Biochemist: A tyrosine on one of the target's helices meets two loops of our nanobody at once. The target is the E9imm peptide from Micromonosporaceae.

Target sequence: MRTLTPELRQRALALMAELVYTPDEEVDDKVEELERITECPHVVDYLFHHTPHLTDEQALEKALAYEHIALPGA

Starting nanobody: QVQLVESGGGLVQPGGSLRLSCAASGFNLRFFYATWVRQAPGKGPEWIADIDYGGKTNRDDSTKGRFTISRDNAKNTLYLQMTSLKPEDTALYYCTAELPEGRGVLGPTEYRGPGTQVTVSS

The predicted pose of the binder on its target:
């Protein structure tokens, strides 16, 4: 499980809080930054698509635990 | 001030169709759980349909598939397509939007519009 500096953790949580008030044409930049900080391409899905619902901190924890799975034979 | 505004209501004959719109401002509707609700005179509010942030929809079985919810993210607008309208569909129709508990708070997490009147009559 990856650990963020306090500054990066605060930035990630701020981005999660901002998304819902961000105009749709500006959302992609914030999503890309959040994916870079967490090294997880699914962080926004965890935040909005997960059943049961995750809090912002739970979604962040899941994203930091994400492992990139290499396909066999690749 | 008003962050959800419905339109498209009016007087329509039985069997007719209407498309209601719910335009959002000040927040990105894409990320909210959004609903259409109606309220007829002398009755409590009645949930009609919802759409989640992934685009999955649910609707009340009592409308028998006559009403379809959808969302256009580029226009930040929610829709209700109504067909085969009946006098019992006469009501004030309004939209709501909400986030689940546990989100960081930068602003309102729940919104409700003032509604648009639909009247189905000969």
């Amino acid at each position: 499980m990856r650990t963020l500096t306090p500054e990066l953790r605060q930035r990630a949580l701020a981005l999660m809080a901002e998304l819902v008030y961000t105009p749709d044409e500006e959302v992609d930049d914030k999503v890309e930054e959040l994916e870079r900080i967490t090294e997880c391409p699914h962080v926004v899905d965890y935040l909005f698509h997960h059943t049961p619902h995750l809090t912002d901190e739970q979604a962040l924890e899941k994203a930091l635990a994400y492992e990139h799975i290499a396909l066999p034979g690749a | 001030q008003v962050q959800l505004v419905e339109s498209g209501g009016g007087l329509v004959q039985p069997g007719g169709s209407l498309r209601l719109s719910c335009a959002a401002s000040g927040f990105n509707l894409r990320f909210f759980y959004a609903t259409w609700v109606r309220q007829a005179p002398g009755k409590g509010p009645e949930w009609i349909a919802d759409i989640d942030y992934g685009g999955k929809t649910n609707r009340d079985d009592s409308t028998k598939g006559r009403f379809t919810i959808s969302r256009d993210n580029a226009k930040n607008t929610l829709y209700l397509q109504m067909t085969s309208l009946k006098p019992e569909d006469t009501a004030l129709y309004y939209c709501t939007a909400e986030l689940p508990e546990g989100r960081g708070v930068l602003g309102p997490t729940e919104y409700r519009g003032p509604g648009t009147q639909v009247t189905v009559s000969s």

How should I read the results?

Structural biologist: All the structures and binding effects here are computed predictions, with no laboratory measurement behind them. Numbering runs sequentially along each chain. Each round is compared with the parent, the best design so far.

Biochemist: What does N28→I do in CDR1?

Structural biologist: It is predicted to be strongly deleterious. Binder N28 hydrogen-bonds to target D24 and the backbones of V20 and T22. With isoleucine, the complex cannot be placed reliably, plausibly because a hydrocarbon side chain cannot replace the amide's bonds.

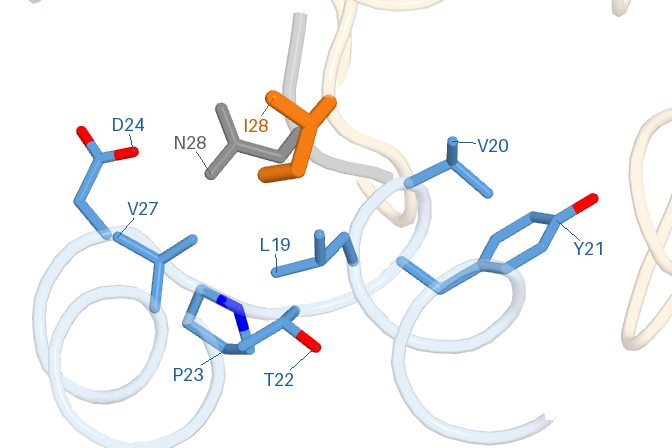
N28→I near target V20, T22 and D24, with the old side chain gray, the new one orange and target residues blue. Each close-up shows one of several predicted models, with close polar atoms joined by dashes; only those that persist from model to model count as bonds in the text.

Biochemist: And Y53→L in CDR2?

Structural biologist: That is predicted to be deleterious. The binder's tyrosine lies against target F48 and H49, whereas leucine only grazes L47, F48 and H53. Binder F31 also loses contact with target V27.

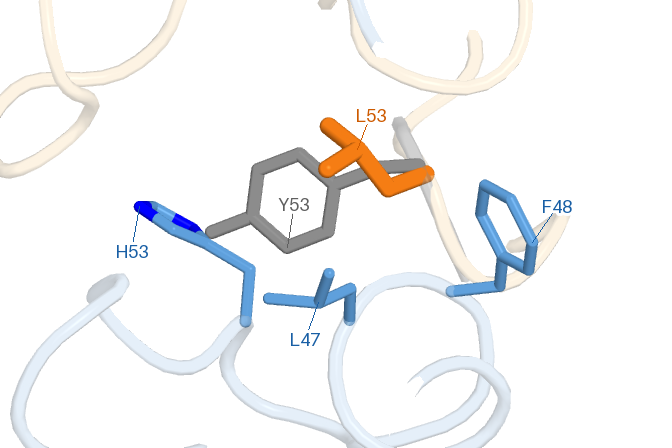
Y53→L near target L47, F48 and H53, with the old binder overlaid on the new pose.

Biochemist: What about Y53→D?

Structural biologist: It too is predicted to be deleterious. Aspartate touches target H53 in place of F48 and H49, while binder F31 and P100 lose target V27 and H53, respectively. Both replacements suggest that the target's two rings prefer an aromatic partner.

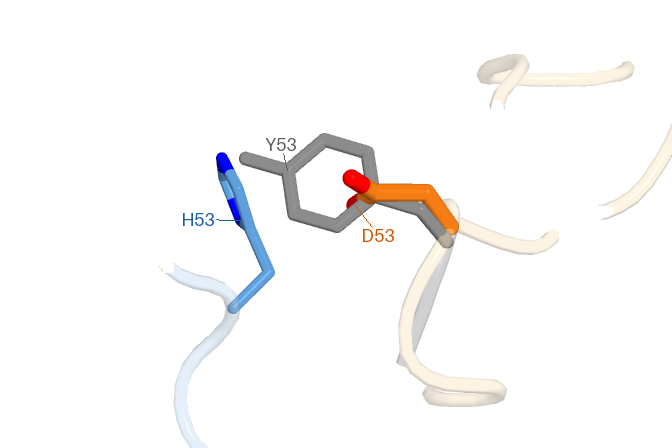
Y53→D beside target H53, with the old binder overlaid on the new pose.

Biochemist: Suppose R30→T, G54→I and R103→W come together, one in each CDR?

Structural biologist: The trio is predicted to be strongly deleterious, and no dependable pose emerges. In the parent, R30 forms a salt bridge with target D24. Binder R103 pairs with target D56 and bonds to the backbones of L47 and L54. Removing both charges probably hurts, though bulk at binder position 54, near target H49, could contribute.

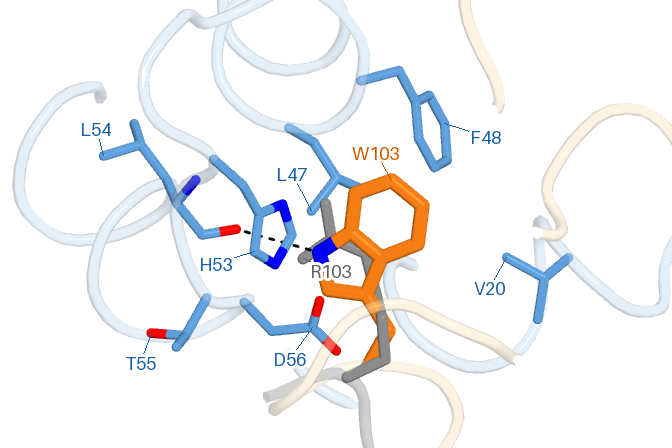
R103→W among target L47, F48, L54 and D56.

Biochemist: How about G26→M in CDR1, with E101→D and G104→N in CDR3?

Structural biologist: This set is predicted to be beneficial and becomes the parent. Binder position 26 still skims target Y21, 101 has no steady partner, and 104 keeps its backbone bond to target D56. Binder N28 even loses its bond to target D24. The contacts don't explain the gain, and no single swap can claim it.

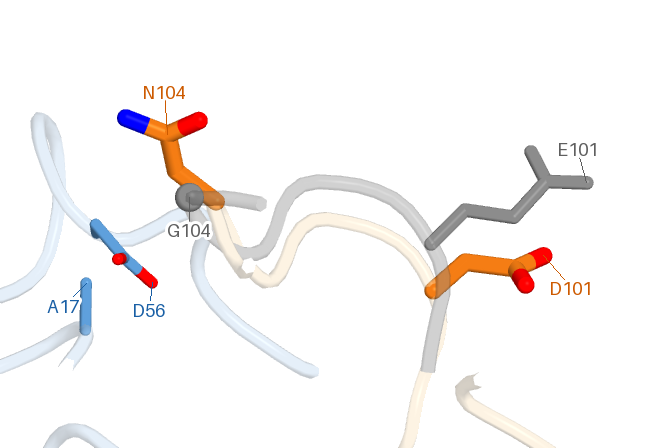
G104→N and E101→D with target A17 and D56.

Biochemist: What happens with F31→Y, G54→T and R103→N?

Structural biologist: The effect is predicted to be strongly deleterious, leaving the pose uncertain. Binder F31 sits among target L19, V20, V27 and F48, a greasy patch that may resist a hydroxyl. The parent's G54 backbone bonds to target H49, and asparagine at 103 lacks arginine's reach and charge. Any of the three could matter.

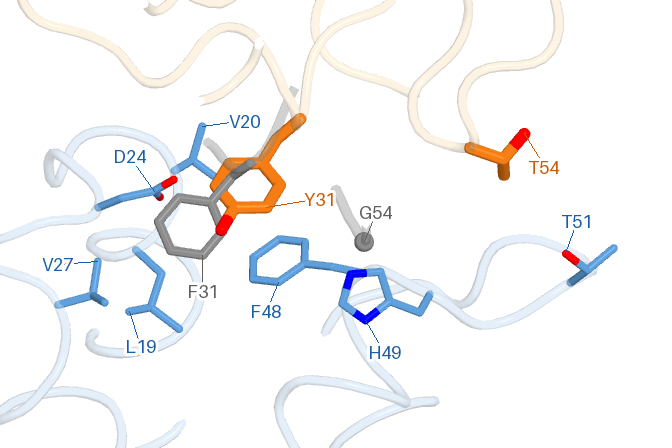
F31→Y and G54→T near target L19, V20, V27, F48 and H49.

Biochemist: And R103→E alone?

Structural biologist: Reversing that charge is predicted to be strongly deleterious. Glutamate keeps none of arginine's contacts with target L47, L54 and D56, and binder G102 loses its backbone bond to D56. That aspartate likely repels the new acid. Binder L106 gains packing on target A17, E18 and Y21 without making up the loss.

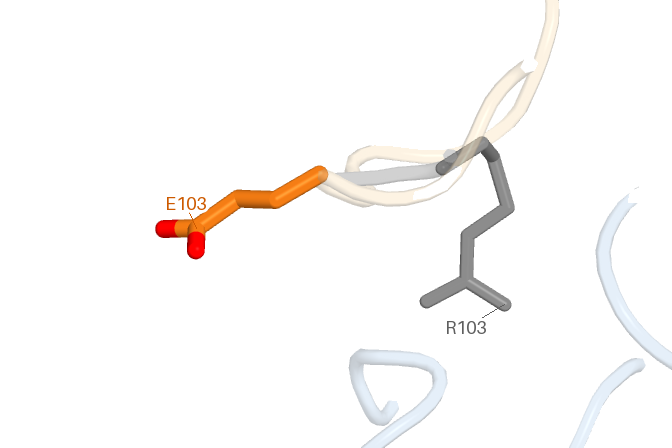
R103→E with the old binder overlaid on the new pose and no target residue close enough to draw.

Biochemist: What comes of F32→W, Y53→A and V105→W?

Structural biologist: Together they are predicted to be strongly deleterious. Both tryptophans touch target V20, and W32 also reaches Y21. But alanine gives up tyrosine's packing against target V44, F48 and H49, making just a backbone bond to H49. Binder N28, R30 and G102 lose links to target V20, D24 and D56, respectively, so the loops may be shifting.

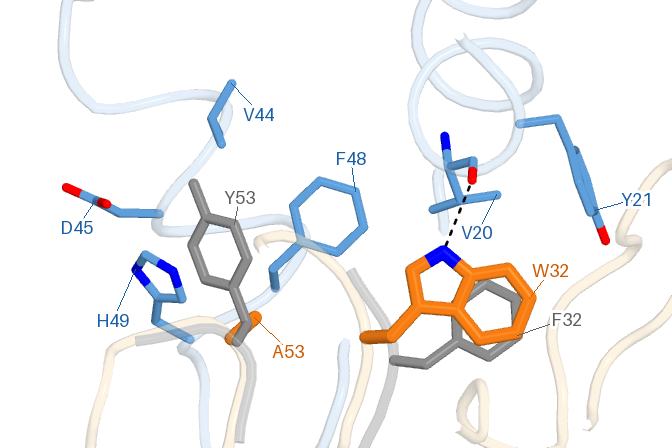
Y53→A and F32→W with target V20, Y21, V44, F48 and H49.

Biochemist: How does N104→P fare in CDR3?

Structural biologist: Proline is predicted to be strongly deleterious. It rests against target D56, but the backbone bonds to D56 from binder 104 and G102 disappear. Proline has no backbone NH to donate, which could explain why glycine and asparagine make the bond at 104 and it does not.

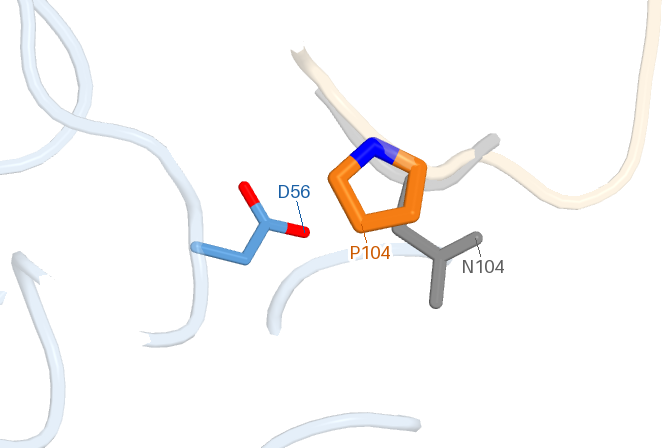
N104→P beside target D56.

Biochemist: What of N28→G, R30→S and G54→A?

Structural biologist: This round is predicted to be strongly deleterious, with no trustworthy pose. It removes the amide and the positive charge that face target T22 and D24, and adds a methyl near target H49. I suspect the CDR1 losses, but the swaps aren't separated.

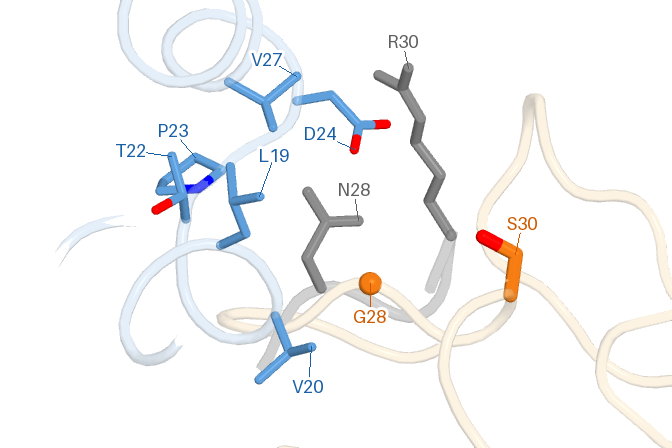
N28→G and R30→S near target V20, T22 and D24.

Biochemist: And P108→M, farther along CDR3?

Structural biologist: It is predicted to be strongly deleterious. Proline only brushes target Y21, and methionine finds no steady partner. Yet binder L99 loses target V20, while G102 and N104 lose their bonds to target D56. Proline's rigid ring may hold the loop in shape.

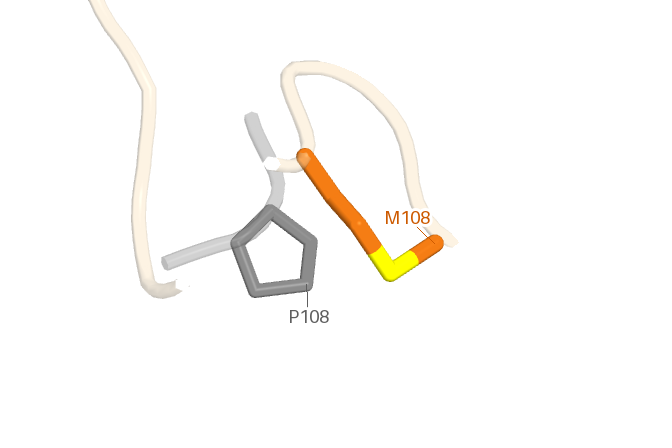
P108→M with the old binder overlaid on the new pose and no target residue within drawing range.

Biochemist: What does L106→I do in that loop?

Structural biologist: The swap is predicted to be neutral, so leucine stays. Where leucine grazes target Y21, isoleucine packs against A17, E18 and Y21 and makes a backbone bond to A17. However, binder G102 and R103 lose bonds to the target backbone at D56, L47 and L54. Gains and losses seem to cancel.

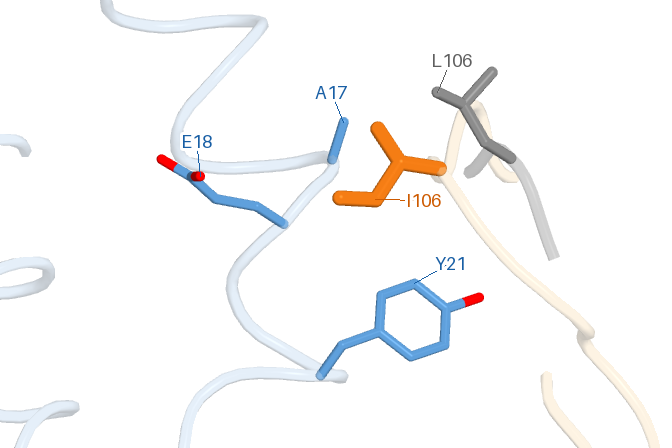
L106→I with target A17, E18 and Y21.

Biochemist: Back in CDR1, what about F27→V?

Structural biologist: Valine is predicted to be beneficial and is carried forward. Phenylalanine scarcely meets target V20 and Y21, while valine settles against Y21. Binder N28 regains its bond to target D24, and binder Y53 gains one to target D45. The smaller side chain may let CDR1 sit more snugly.

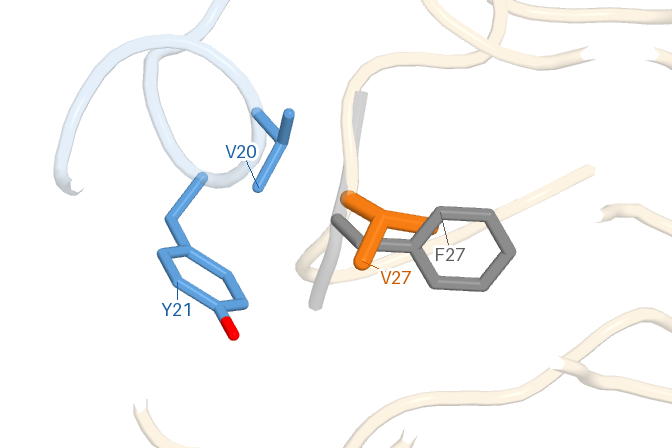
F27→V beside target V20 and Y21.

Biochemist: How do N28→S, R30→P and D101→Y fare?

Structural biologist: They are predicted to be strongly deleterious, and the binder has no reliable placement. Serine shortens the side chain facing target T22 and D24, and proline removes the charge that pairs with D24. Tyrosine adds bulk where the parent's D101 backbone bonds to target H53. Each is a possible cause.

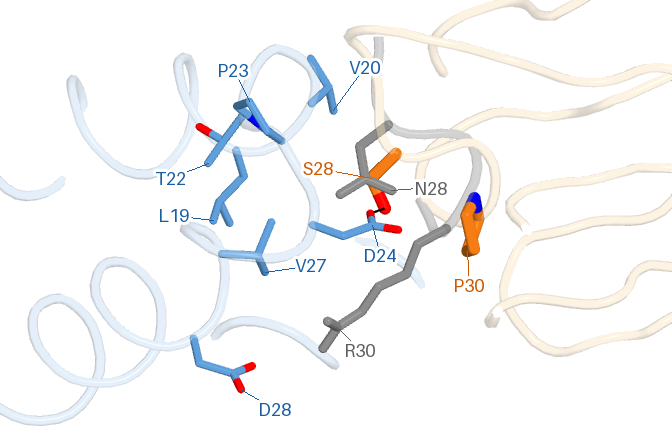
N28→S and R30→P near target T22, D24 and D28.

Biochemist: And the binder swaps V27→I, D101→I and R103→S?

Structural biologist: That combination is predicted to be deleterious. I27 keeps the packing against target Y21, but I101 loses the bond to target H53, and S103 hardly reaches target D56. Binder G102 also loses its bond there. Losing arginine is a likely contributor, though this round doesn't isolate it.

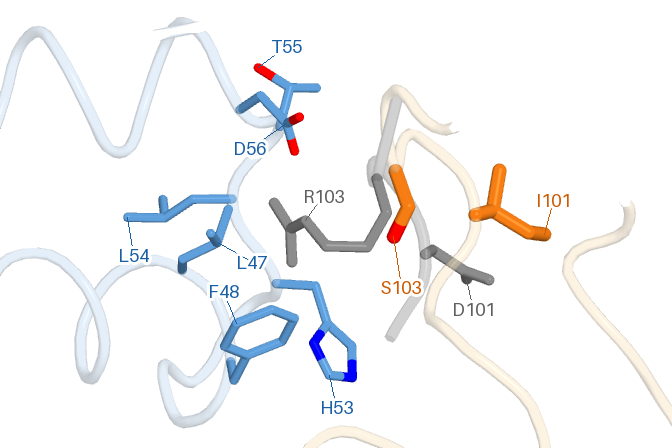
R103→S and D101→I with target L47, H53, L54 and D56.

Biochemist: What about P100→Q in CDR3?

Structural biologist: Glutamine is predicted to be deleterious. Like proline, it lies against target F48 and H53, but binder Y53 and D101 lose their bonds to target D45 and H53, respectively. Perhaps this proline also helps set the loop's shape.

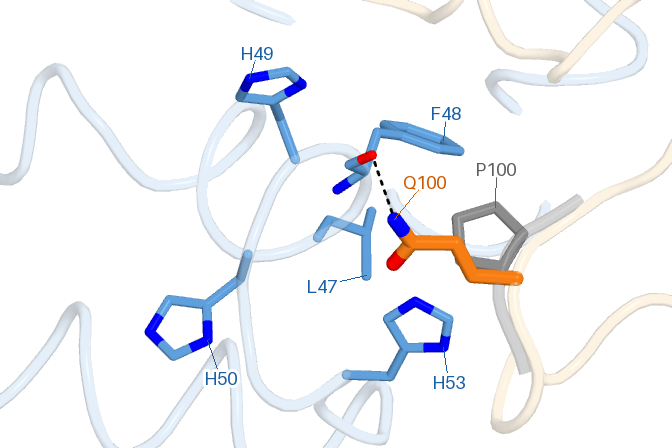
P100→Q near target F48, H49 and H53.

Biochemist: What happens with L106→E?

Structural biologist: This swap is predicted to be beneficial and joins the parent. In the outgoing parent, leucine's backbone bonds to target Y21, which glutamate merely brushes. Elsewhere, binder D52 gains a bond to target H49 and D101 packs against target H53, while binder Y53 loses its bond to target D45. The benefit may be indirect.

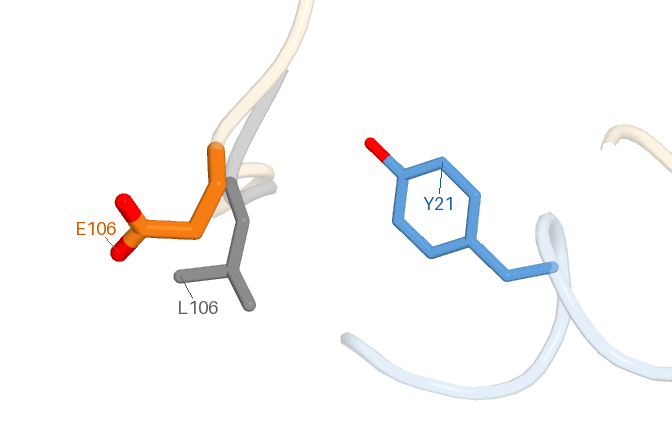
L106→E beside target Y21.

Biochemist: And M26→G and V27→F in CDR1, with D52→S in CDR2?

Structural biologist: The result is predicted to be strongly deleterious. The CDR1 positions keep similar contacts with target Y21, but serine loses the bond to target H49, and binder R30 loses a salt bridge to target D28. That fits the earlier preference for valine, although the three swaps' shares are unknown.

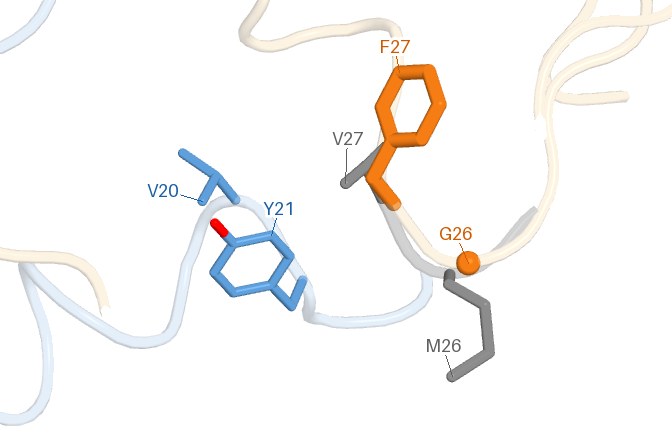
V27→F and M26→G near target V20 and Y21.

Biochemist: What does E106→R do?

Structural biologist: It is predicted to be neutral, so glutamate stays. Arginine adds packing and a backbone bond to target Y21 without a net gain. Since opposite charges fare alike, glutamate's advantage over leucine probably doesn't depend on being negative.

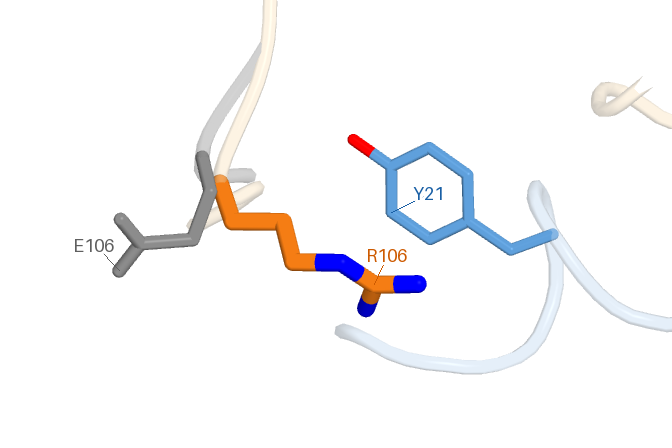
E106→R beside target Y21.

Biochemist: Which design comes out best overall?

Structural biologist: The one carrying G26→M, F27→V, E101→D, G104→N and L106→E. Together these are predicted to be strongly beneficial relative to the start, and the interface is modelled with confidence.

Its sequence: QVQLVESGGGLVQPGGSLRLSCAASMVNLRFFYATWVRQAPGKGPEWIADIDYGGKTNRDDSTKGRFTISRDNAKNTLYLQMTSLKPEDTALYYCTAELPDGRNVEGPTEYRGPGTQVTVSS

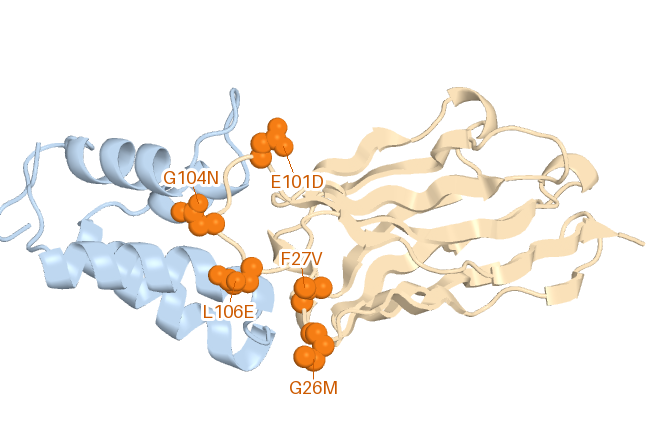
The whole final complex, with the target pale blue, the binder pale orange and side chains that differ from the start as orange spheres.

Biochemist: So what does this target want from a binder?

Structural biologist: The predictions favor a hydrophobic center flanked by polar anchors. In the center, binder F31 covers target L19, V20, V27 and F48, while an aromatic Y53 lies against target V44, F48 and H49. On one flank, the binder's N28 amide and positive R30 meet the region around target D24. On the other, R103 pairs with target D56, supported by backbone bonds from G102 and N104. The cases for F31 and R30 rest only on contacts and combined swaps.

The predictions also favor a compact valine at binder 27 against target Y21, and prolines at 100 and 108, while 106 accepts either charge. They argue against isoleucine at 28, losing the ring at 53, an acid at 103 and proline at 104.